The starting design is a 74-residue helical minibinder against the flagellar protein FliT from Priestia, and it lays its first helix along the target's helices.

Target sequence: MNAVKEAYKLTLKLQQELSQKEHDRDKHIQNIEQLLNDRDIAIKLIKPPFLAEEKELGREMVKLNDSIDEKLREIRFNISKDIKALKNRERGQNRYVNPYGIESHDGTFYDKRK

Starting design: MNEEIELLIVTQKLMQLRLEALFLKVPPSEIKEELRRMKETASEPAREKIEKFEEDFEDLFEYLEEEEEEEEEQ

The predicted pose of the binder on its target:
């Protein structure tokens, strides 16, 4: 088994996974993690000297990895955006909160003092 | 979770640095500098991955530096 060829194959699978539609973000991330872990094993076995074919595959992997990095950063951006959207919704919900309602909000039984 | 995707980005970047050293002959000094930058902003789990990478890559750094030195002499 050639470690460079195996790492290249896993890099292509990573690119393919990152190109798929997100049905379930958690499942998508788990698949990416599995592929990264599998590739990490293969990459750690890569050692010089290299055949010409191996050098070509290595250079191609570096190029593909730039694309993979970009897509991972897009996923991170989308997660951060969703978190911000949830926080903004929570603030909108709280706009009716009485700032001093801790002690007087439960006075509804007593709806008018005057 | 943000931490989960952050760890994946770190893992991907570490492997990219390894490939750059092996196939593009990026100098070890440049790689070590990038590792230092990554540690400056890393969460604790990410820092552990970076430090483990440094340990695993130490022999390769040594080998790459020796190979670079030989080529310059020729």
């Amino acid at each position: 088994m050639n470690a460079v060829k195996e790492a290249y194959k896993l890099t292509l699978k990573l690119q393919q996974e990152l190109s798929q539609k997100e049905h379930d973000r958690d499942k998508h991330i788990q698949n990416i993690e599995q592929l990264l872990n599998d590739r990490d094993i293969a990459i750690k076995l890569i050692k010089p000297p290299f055949l010409a074919e191996e050098k070509e595959l290595g250079r191609e992997m570096v190029k593909l990895n730039d694309s993979i990095d970009e897509k991972l950063r897009e996923i991170r951006f989308n997660i951060s955006k969703d978190i911000k959207a949830l926080k903004n919704r929570e603030r909108g919900q709280n706009r009716y909160v009485n700032p001093y309602g801790i002690e007087s909000h439960d006075g509804t039984f007593y709806d008018k003092r005057k | 979770m943000n931490e989960e995707i952050e760890l994946l980005i770190v893992t991907q970047k570490l492997m990219q640095l390894r490939l750059e050293a092996l196939f593009l002959k990026v100098p070890p000094s440049e790689i070590k500098e990038e590792l230092r930058r990554m540690k400056e902003t890393a969460s604790e789990p990410a820092r552990e991955k970076i430090e483990k990478f440094e340990e695993d890559f130490e022999d390769l750094f040594e080998y790459l530096e020796e190979e670079e030195e030989e080529e310059e002499e020729q």

Near the start of that helix, binder Ile5 and Ile9 cover a patch formed by target Leu72, Ile75 and Arg76. In the middle, binder Gln12 and Gln16 hydrogen-bond to target Asn65. At the far end, binder Leu19, Leu22 and Phe23 rest against target Ile43, Ile46 and Phe50, while the binder's third helix reaches target Pro48 through Tyr63.

The structures and every gain or loss in binding come from computation, with no measurement to confirm them. Each design is compared with the reference, the best design up to that point, which at first is the starting one.

Q: What do T11K and M15Q do? Binder Thr11 has no steady contact, and Met15 lies against target Asp40 and Ile43.

A: Predicted binding is stronger, and both changes enter the reference. Lys11 forms a salt bridge with target Glu33 and a hydrogen bond with Asn37. Gln15 keeps the methionine's packing and adds hydrogen bonds to target Arg39 and the Leu36 backbone. Both probably suit this polar stretch, though their shares cannot be separated.

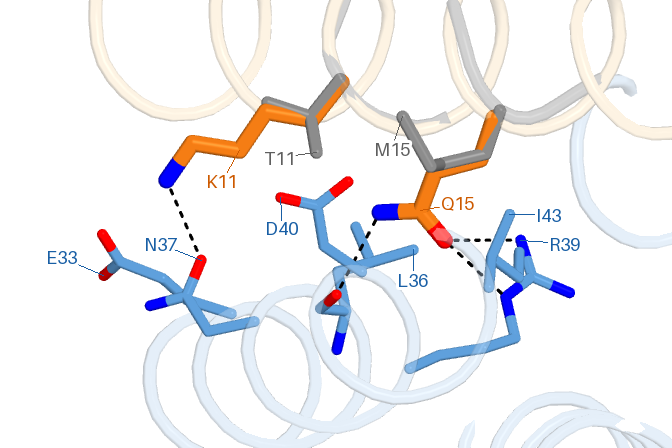
M15Q and T11K beside target Glu33, Leu36, Asn37, Arg39, Asp40 and Ile43, with old side chains gray, new ones orange and target residues blue. The close-ups each come from a single predicted structure, whose polar contacts are dashed; only those that persist from model to model count as bonds in the text.

Q: How about Q12G with Y63M? Binder Gln12 hydrogen-bonds to target Arg39 and Asn65 and leans on Ile68 and Leu72, while binder Tyr63 sits on target Pro48.

A: Predicted binding is about the same, so the reference stays. Gly12 holds target Asn65 through its backbone, and Met63 covers target Lys47 and Pro48. The glutamine's many contacts may be worth less than they look, unless the methionine compensates.

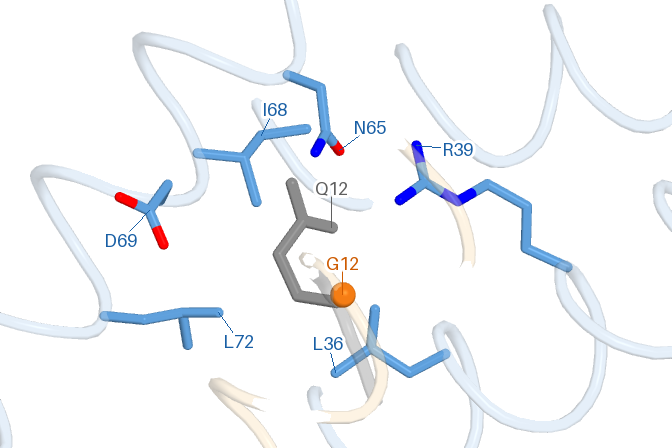
Q12G near target Arg39, Asn65, Ile68 and Leu72.

Q: What follows from I5L and F23R? Binder Ile5 touches target Ile75, Arg76 and Ile79, and binder Phe23 nestles among target Val4, Ile46, Phe50, Lys55 and Gly58.

A: Predicted binding is far weaker, and the model cannot place the binder reliably. Isoleucine to leucine is a mild swap, so the likelier cause is arginine bringing a charge into a largely nonpolar pocket.

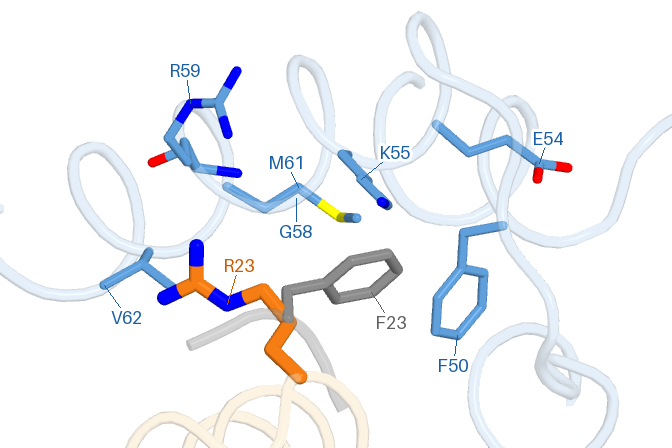
F23R near target Phe50, Lys55, Gly58 and Met61.

Q: And K11D with Y63H? Binder Lys11 bonds to target Glu33 and Asn37, and binder Tyr63 rests on target Pro48.

A: This pair weakens predicted binding. The binder adopts a different pose, with Asp11 hydrogen-bonded to target Asn65 and His63 to target Lys84. An aspartate facing target Glu33 would be repelled, which may help drive the move.

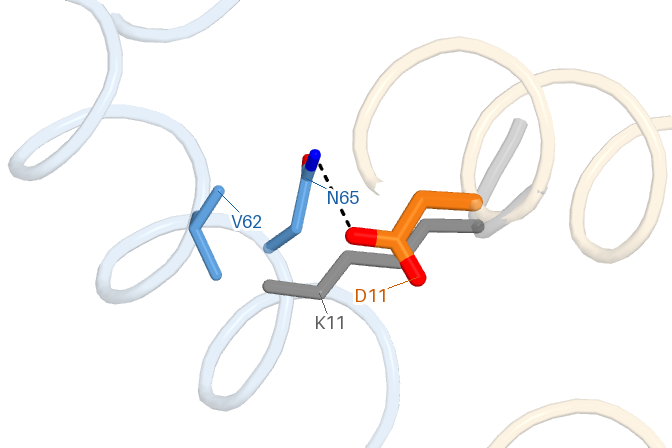
K11D near target Val62 and Asn65, with the old binder laid onto the new pose.

Q: Do E6D and L8I matter? Binder Glu6 forms a salt bridge with target Arg76, and binder Leu8 contacts target Ile32, Glu33 and Leu36.

A: Predicted binding holds steady, and neither change is kept. Asp6 preserves the salt bridge, while Ile8 trades target Ile32 for Leu72. Each retains its chemical character, which seems to be enough.

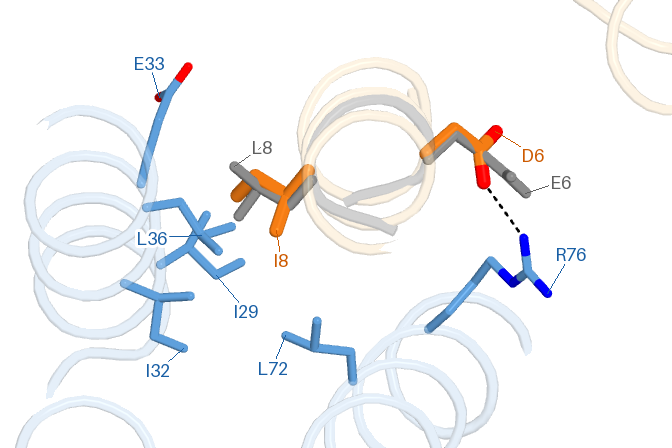
L8I and E6D near target Ile32, Glu33, Leu36, Leu72 and Arg76.

Q: What comes of L8Y, E20D and L24M? Binder Leu8 lies against target Ile32, Glu33 and Leu36, and binder Glu20 and Leu24 both touch target Val62.

A: The result is weaker predicted binding. Tyr8 hydrogen-bonds to target Glu33 and reaches Ile29 but leaves Ile32. Met24 covers target Arg59 and Val62, whereas Asp20 only grazes Val62, and binder Gln16 loses hydrogen bonds to target Val62 and Asn65. The bulky ring or the shorter acid may unsettle the helix.

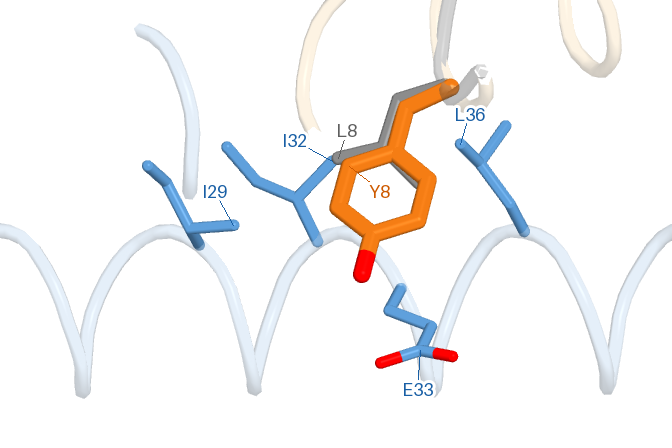
L8Y near target Ile29, Ile32, Glu33 and Leu36.

Q: Where do N2D, E4Q and Q12S lead? Binder Asn2 skims the target around Arg76, binder Glu4 sits near the like-charged target Glu33, and binder Gln12 bonds to target Arg39 and Asn65.

A: There is no real change in predicted binding, and the reference stands. Asp2 pairs with target Arg76, Gln4 hydrogen-bonds to target Glu33, and Ser12 holds target Asn65. However, binder Glu6 loses its own bridge to that arginine, so gains and losses may cancel.

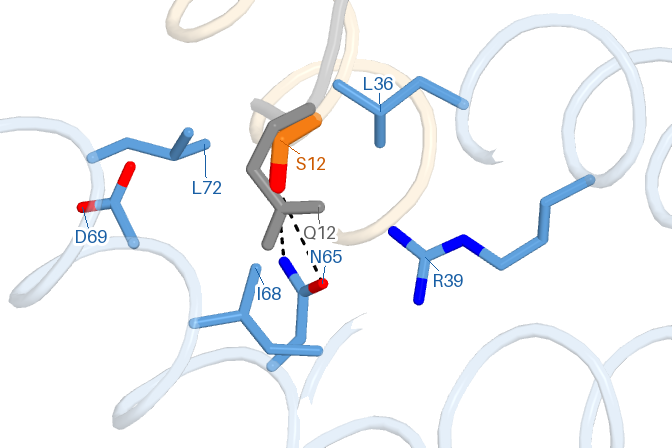
Q12S near target Arg39, Asn65, Ile68 and Leu72.

Q: What about N2E, I5M and E67V? Binder Asn2 makes only glancing contact, Ile5 lies on target Ile75, Arg76 and Ile79, and binder Glu67 brushes target Pro48.

A: Predicted binding becomes stronger, and this design is the new reference. Glu2 hydrogen-bonds to target Ser80, and Val67 settles on target Pro48. Met5 gives up target Ile79 but spans Ile29, Leu72, Ile75 and Arg76. Better nonpolar coverage at both ends is a plausible reason, even though binder Glu6 loses its salt bridge.

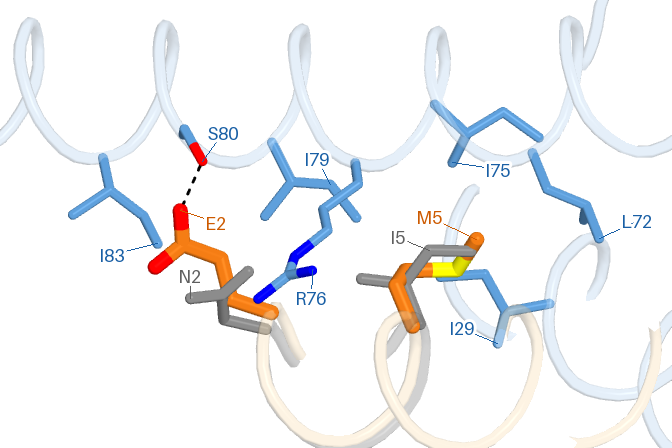
I5M and N2E near target Ile29, Leu72, Ile75, Arg76 and Ser80.

Q: How does Q12S fare with E48R? Binder Gln12 still bonds to target Arg39 and Asn65, while binder Glu48 has no lasting contact.

A: Predicted binding stays level, and the reference is unchanged. Ser12 hydrogen-bonds to target Asn65 and Asp69, and Arg48 remains clear of the target. A small residue again appears sufficient at binder position 12.

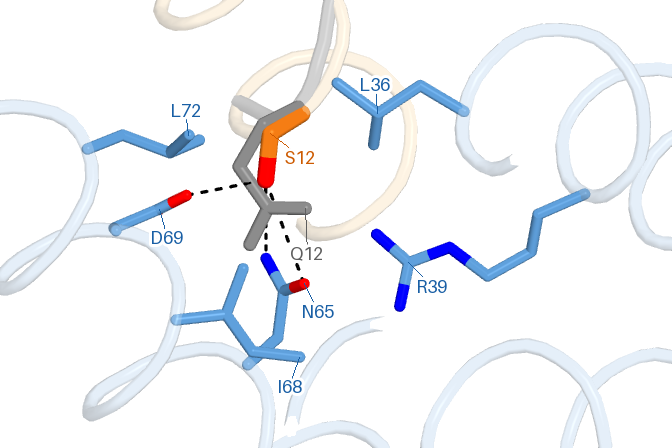
Q12S near target Arg39, Asn65, Asp69 and Leu72.

Q: What happens with E20T and L24K? Binder Glu20 rests on target Val62, and binder Leu24 on target Arg59 and Val62.

A: Far weaker binding is predicted. Both new side chains scarcely reach target Val62, the pose shifts, and binder Tyr63 lets go of target Pro48. Uncovering the valine probably costs something, and lysine may also be unwelcome beside the target's positive Arg59.

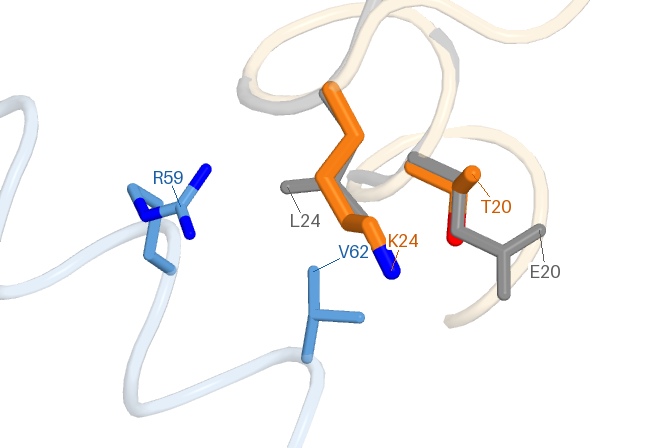
L24K and E20T near target Arg59 and Val62.

Q: What if Q12S comes with F53Y and F57L? Binder Gln12 bonds to target Arg39 and Asn65, and neither phenylalanine, both on the binder's third helix, steadily touches the target.

A: Predicted binding is stronger, and all three changes join the reference. Ser12 holds target Asn65, and Leu57 stays out of contact. Tyr53 hydrogen-bonds to target Asp40 and leans on Lys44, which now forms a salt bridge with binder Asp56. Since earlier designs with Q12S gained nothing, the tyrosine's hydroxyl is the likeliest contributor, although it is not tested alone.

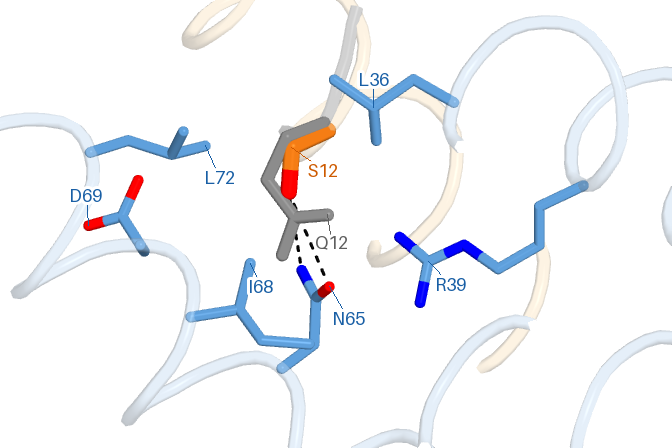
Q12S near target Leu36, Arg39, Asn65 and Asp69.

Q: How do R18Q and R36E play out? Binder Arg18 lies across target Ile43 and Lys44, and binder Arg36, on the second helix, makes no regular contact.

A: Predicted binding comes out weaker. Gln18 reaches only target Ile43, binder Tyr53 slips off target Lys44, and Glu36 remains out of contact. The long arginine may help organize this edge, though the charge reversal could also affect the binder itself.

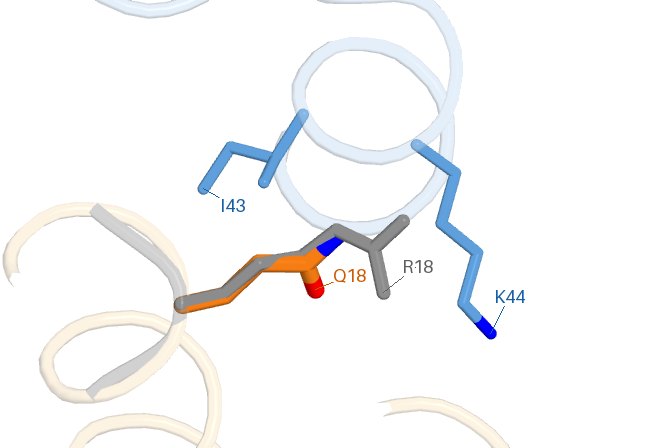
R18Q near target Ile43 and Lys44.

Q: What is the effect of M1S, E2D and Y53F? Binder Met1 covers target Arg25, Ile29 and Ile79, binder Glu2 touches target Arg76, and binder Tyr53 engages target Asp40 and Lys44.

A: Predicted binding is much weaker. The pose shifts, leaving Ser1 and Asp2 loosely near target Lys55. Phe53 has no steady contact, and binder Asp56 loses its bridge to target Lys44. Earlier references managed with phenylalanine here, so removing the methionine's packing may add to the loss of the hydroxyl.

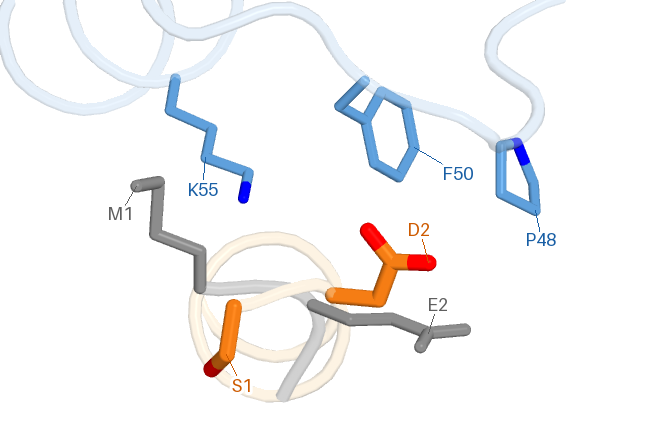
E2D and M1S near target Pro48, Phe50 and Lys55, with the old binder laid onto the new pose.

Q: What do M5V, K11R and Q15W bring? Binder Met5 spans target Ile29, Leu72, Ile75 and Arg76, and binder Lys11 meets target Leu36 and Asn37. Binder Gln15 hydrogen-bonds to target Arg39 and the Leu36 backbone.

A: They make predicted binding far weaker. Arg11 forms salt bridges with target Glu33 and Asp40, and Trp15 extends to target Met61 and Asn65. But Val5 falls short of target Leu72, and binder Tyr53 loses its bond to target Asp40. The tryptophan may crowd the interface, a reminder that added contacts need not mean a better fit.

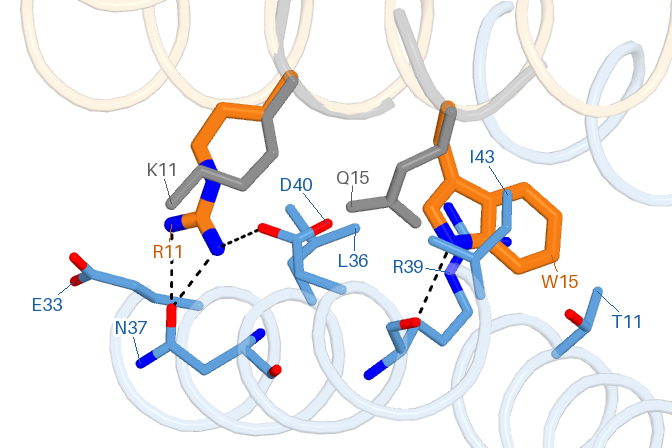
Q15W and K11R near target Glu33, Leu36, Asn37, Arg39, Asp40 and Ile43.

Q: How about R18P, L19E and F23G? Binder Arg18 touches target Ile43 and Lys44, binder Leu19 touches target Ile43 and Met61, and binder Phe23 occupies the pocket by target Ile46 and Phe50.

A: Predicted binding is far weaker, with no trustworthy pose. Any of the three could be responsible: proline disrupts a helix, glutamate puts charge against a nonpolar surface, and glycine empties the pocket.

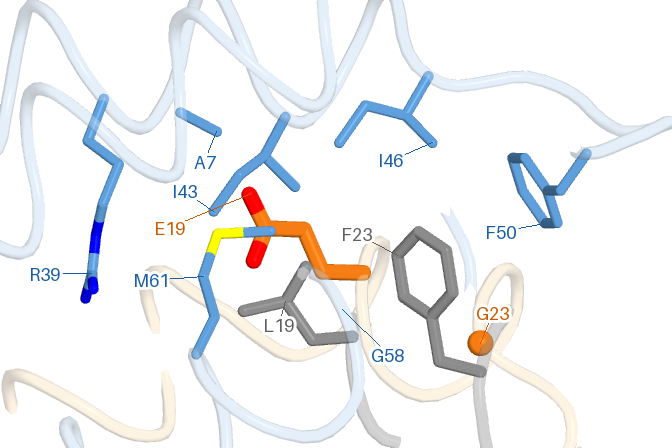
L19E and F23G near target Ile43, Ile46, Phe50 and Met61, with the variant laid onto the earlier design's pose.

Q: What results from E2Q, I9F and Q15G? Binder Glu2 touches target Arg76, binder Ile9 lies on target Leu72, Arg73 and Arg76, and binder Gln15 bonds to target Leu36 and Arg39.

A: Again, predicted binding is much weaker. Gln2 moves to target Ile83, Phe9 lies on target Asp69 and Arg73, and Gly15 hardly reaches target Ile43. Neither Phe9 nor binder Met5 touches target Leu72, and binder Tyr53 loses its hydrogen bond. Lost packing and lost polar bonds probably compound.

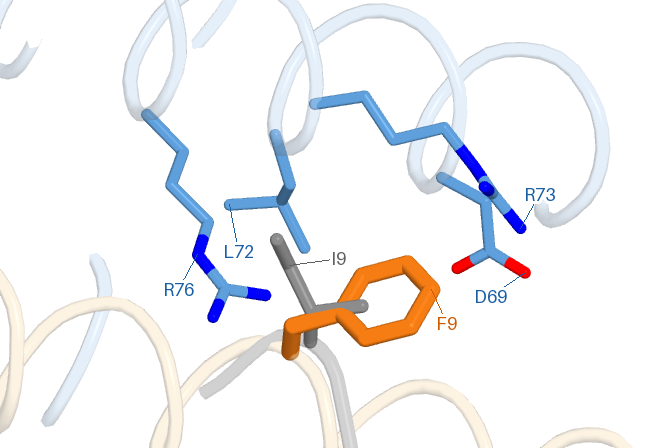
I9F near target Asp69, Leu72, Arg73 and Arg76.

Q: Do E4Q and T41V make a difference? Binder Glu4 just grazes target Ile29, and binder Thr41 has no steady contact.

A: Predicted binding is essentially unchanged, so the reference stays. Gln4 grazes the same isoleucine and Val41 stays away from the target, which suggests that both positions are peripheral.

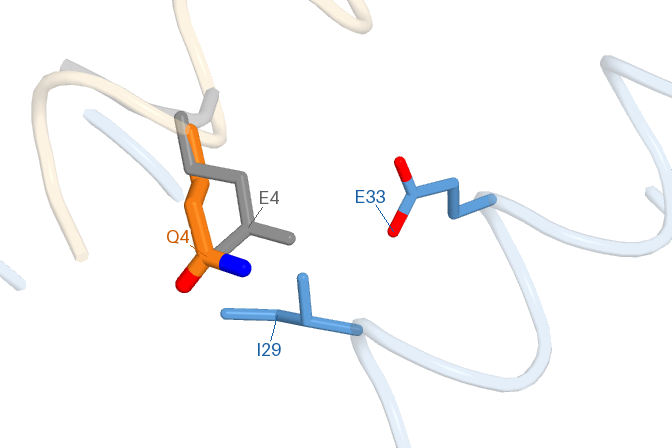
E4Q near target Ile29 and Glu33.

The best design overall is the reference established by Q12S, F53Y and F57L, which also carries T11K, M15Q, N2E, I5M and E67V. Its predicted binding is far stronger than the starting design's, and its interface is modelled with confidence.

Final design: MEEEMELLIVKSKLQQLRLEALFLKVPPSEIKEELRRMKETASEPAREKIEKYEEDLEDLFEYLEEVEEEEEEQ

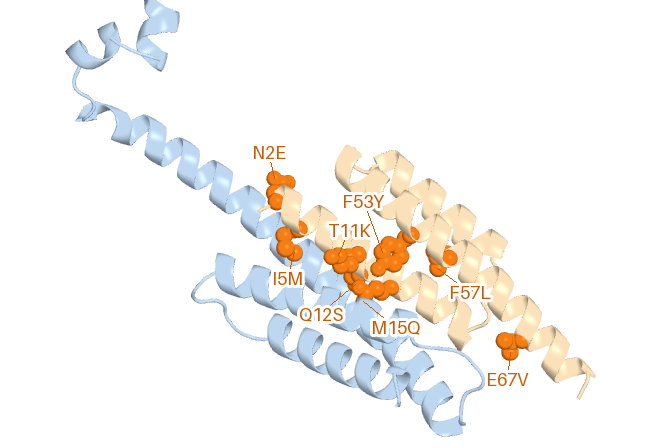
The whole final complex, with the target pale blue, the binder pale orange and the side chains that differ from the start as orange spheres.

Because the changes come in groups, what this target wants is an inference from patterns. The predictions favor an unbroken first helix with nonpolar packing at both ends. At one end, binder Met1, Met5, Leu8 and Ile9 together cover target Ile29, Leu36, Leu72 and Ile75. At the other, binder Leu19, Leu22 and Phe23 fill the surface around target Ile43, Ile46 and Phe50, while binder Glu20 and Leu24 cover target Val62.

Between the ends, they favor polar side chains of fitting size: binder Lys11 toward target Asn37, Gln15 toward target Arg39, and Gln16 toward target Asn65 and Asp66. Binder position 12 can be as small as serine. Along the edge, they favor binder Arg18, Tyr53 and Asp56 around target Lys44, with the tyrosine's hydroxyl on target Asp40, and binder Tyr63 and Val67 on target Pro48.

The designs with weaker predicted binding suggest what to avoid in the binder: charge at positions 19, 23 or 24, an acid at 11, proline within the first helix, large rings at 8, 9 or 15, and shorter side chains at 1, 5, 18 or 20 or glycine at 15 or 23.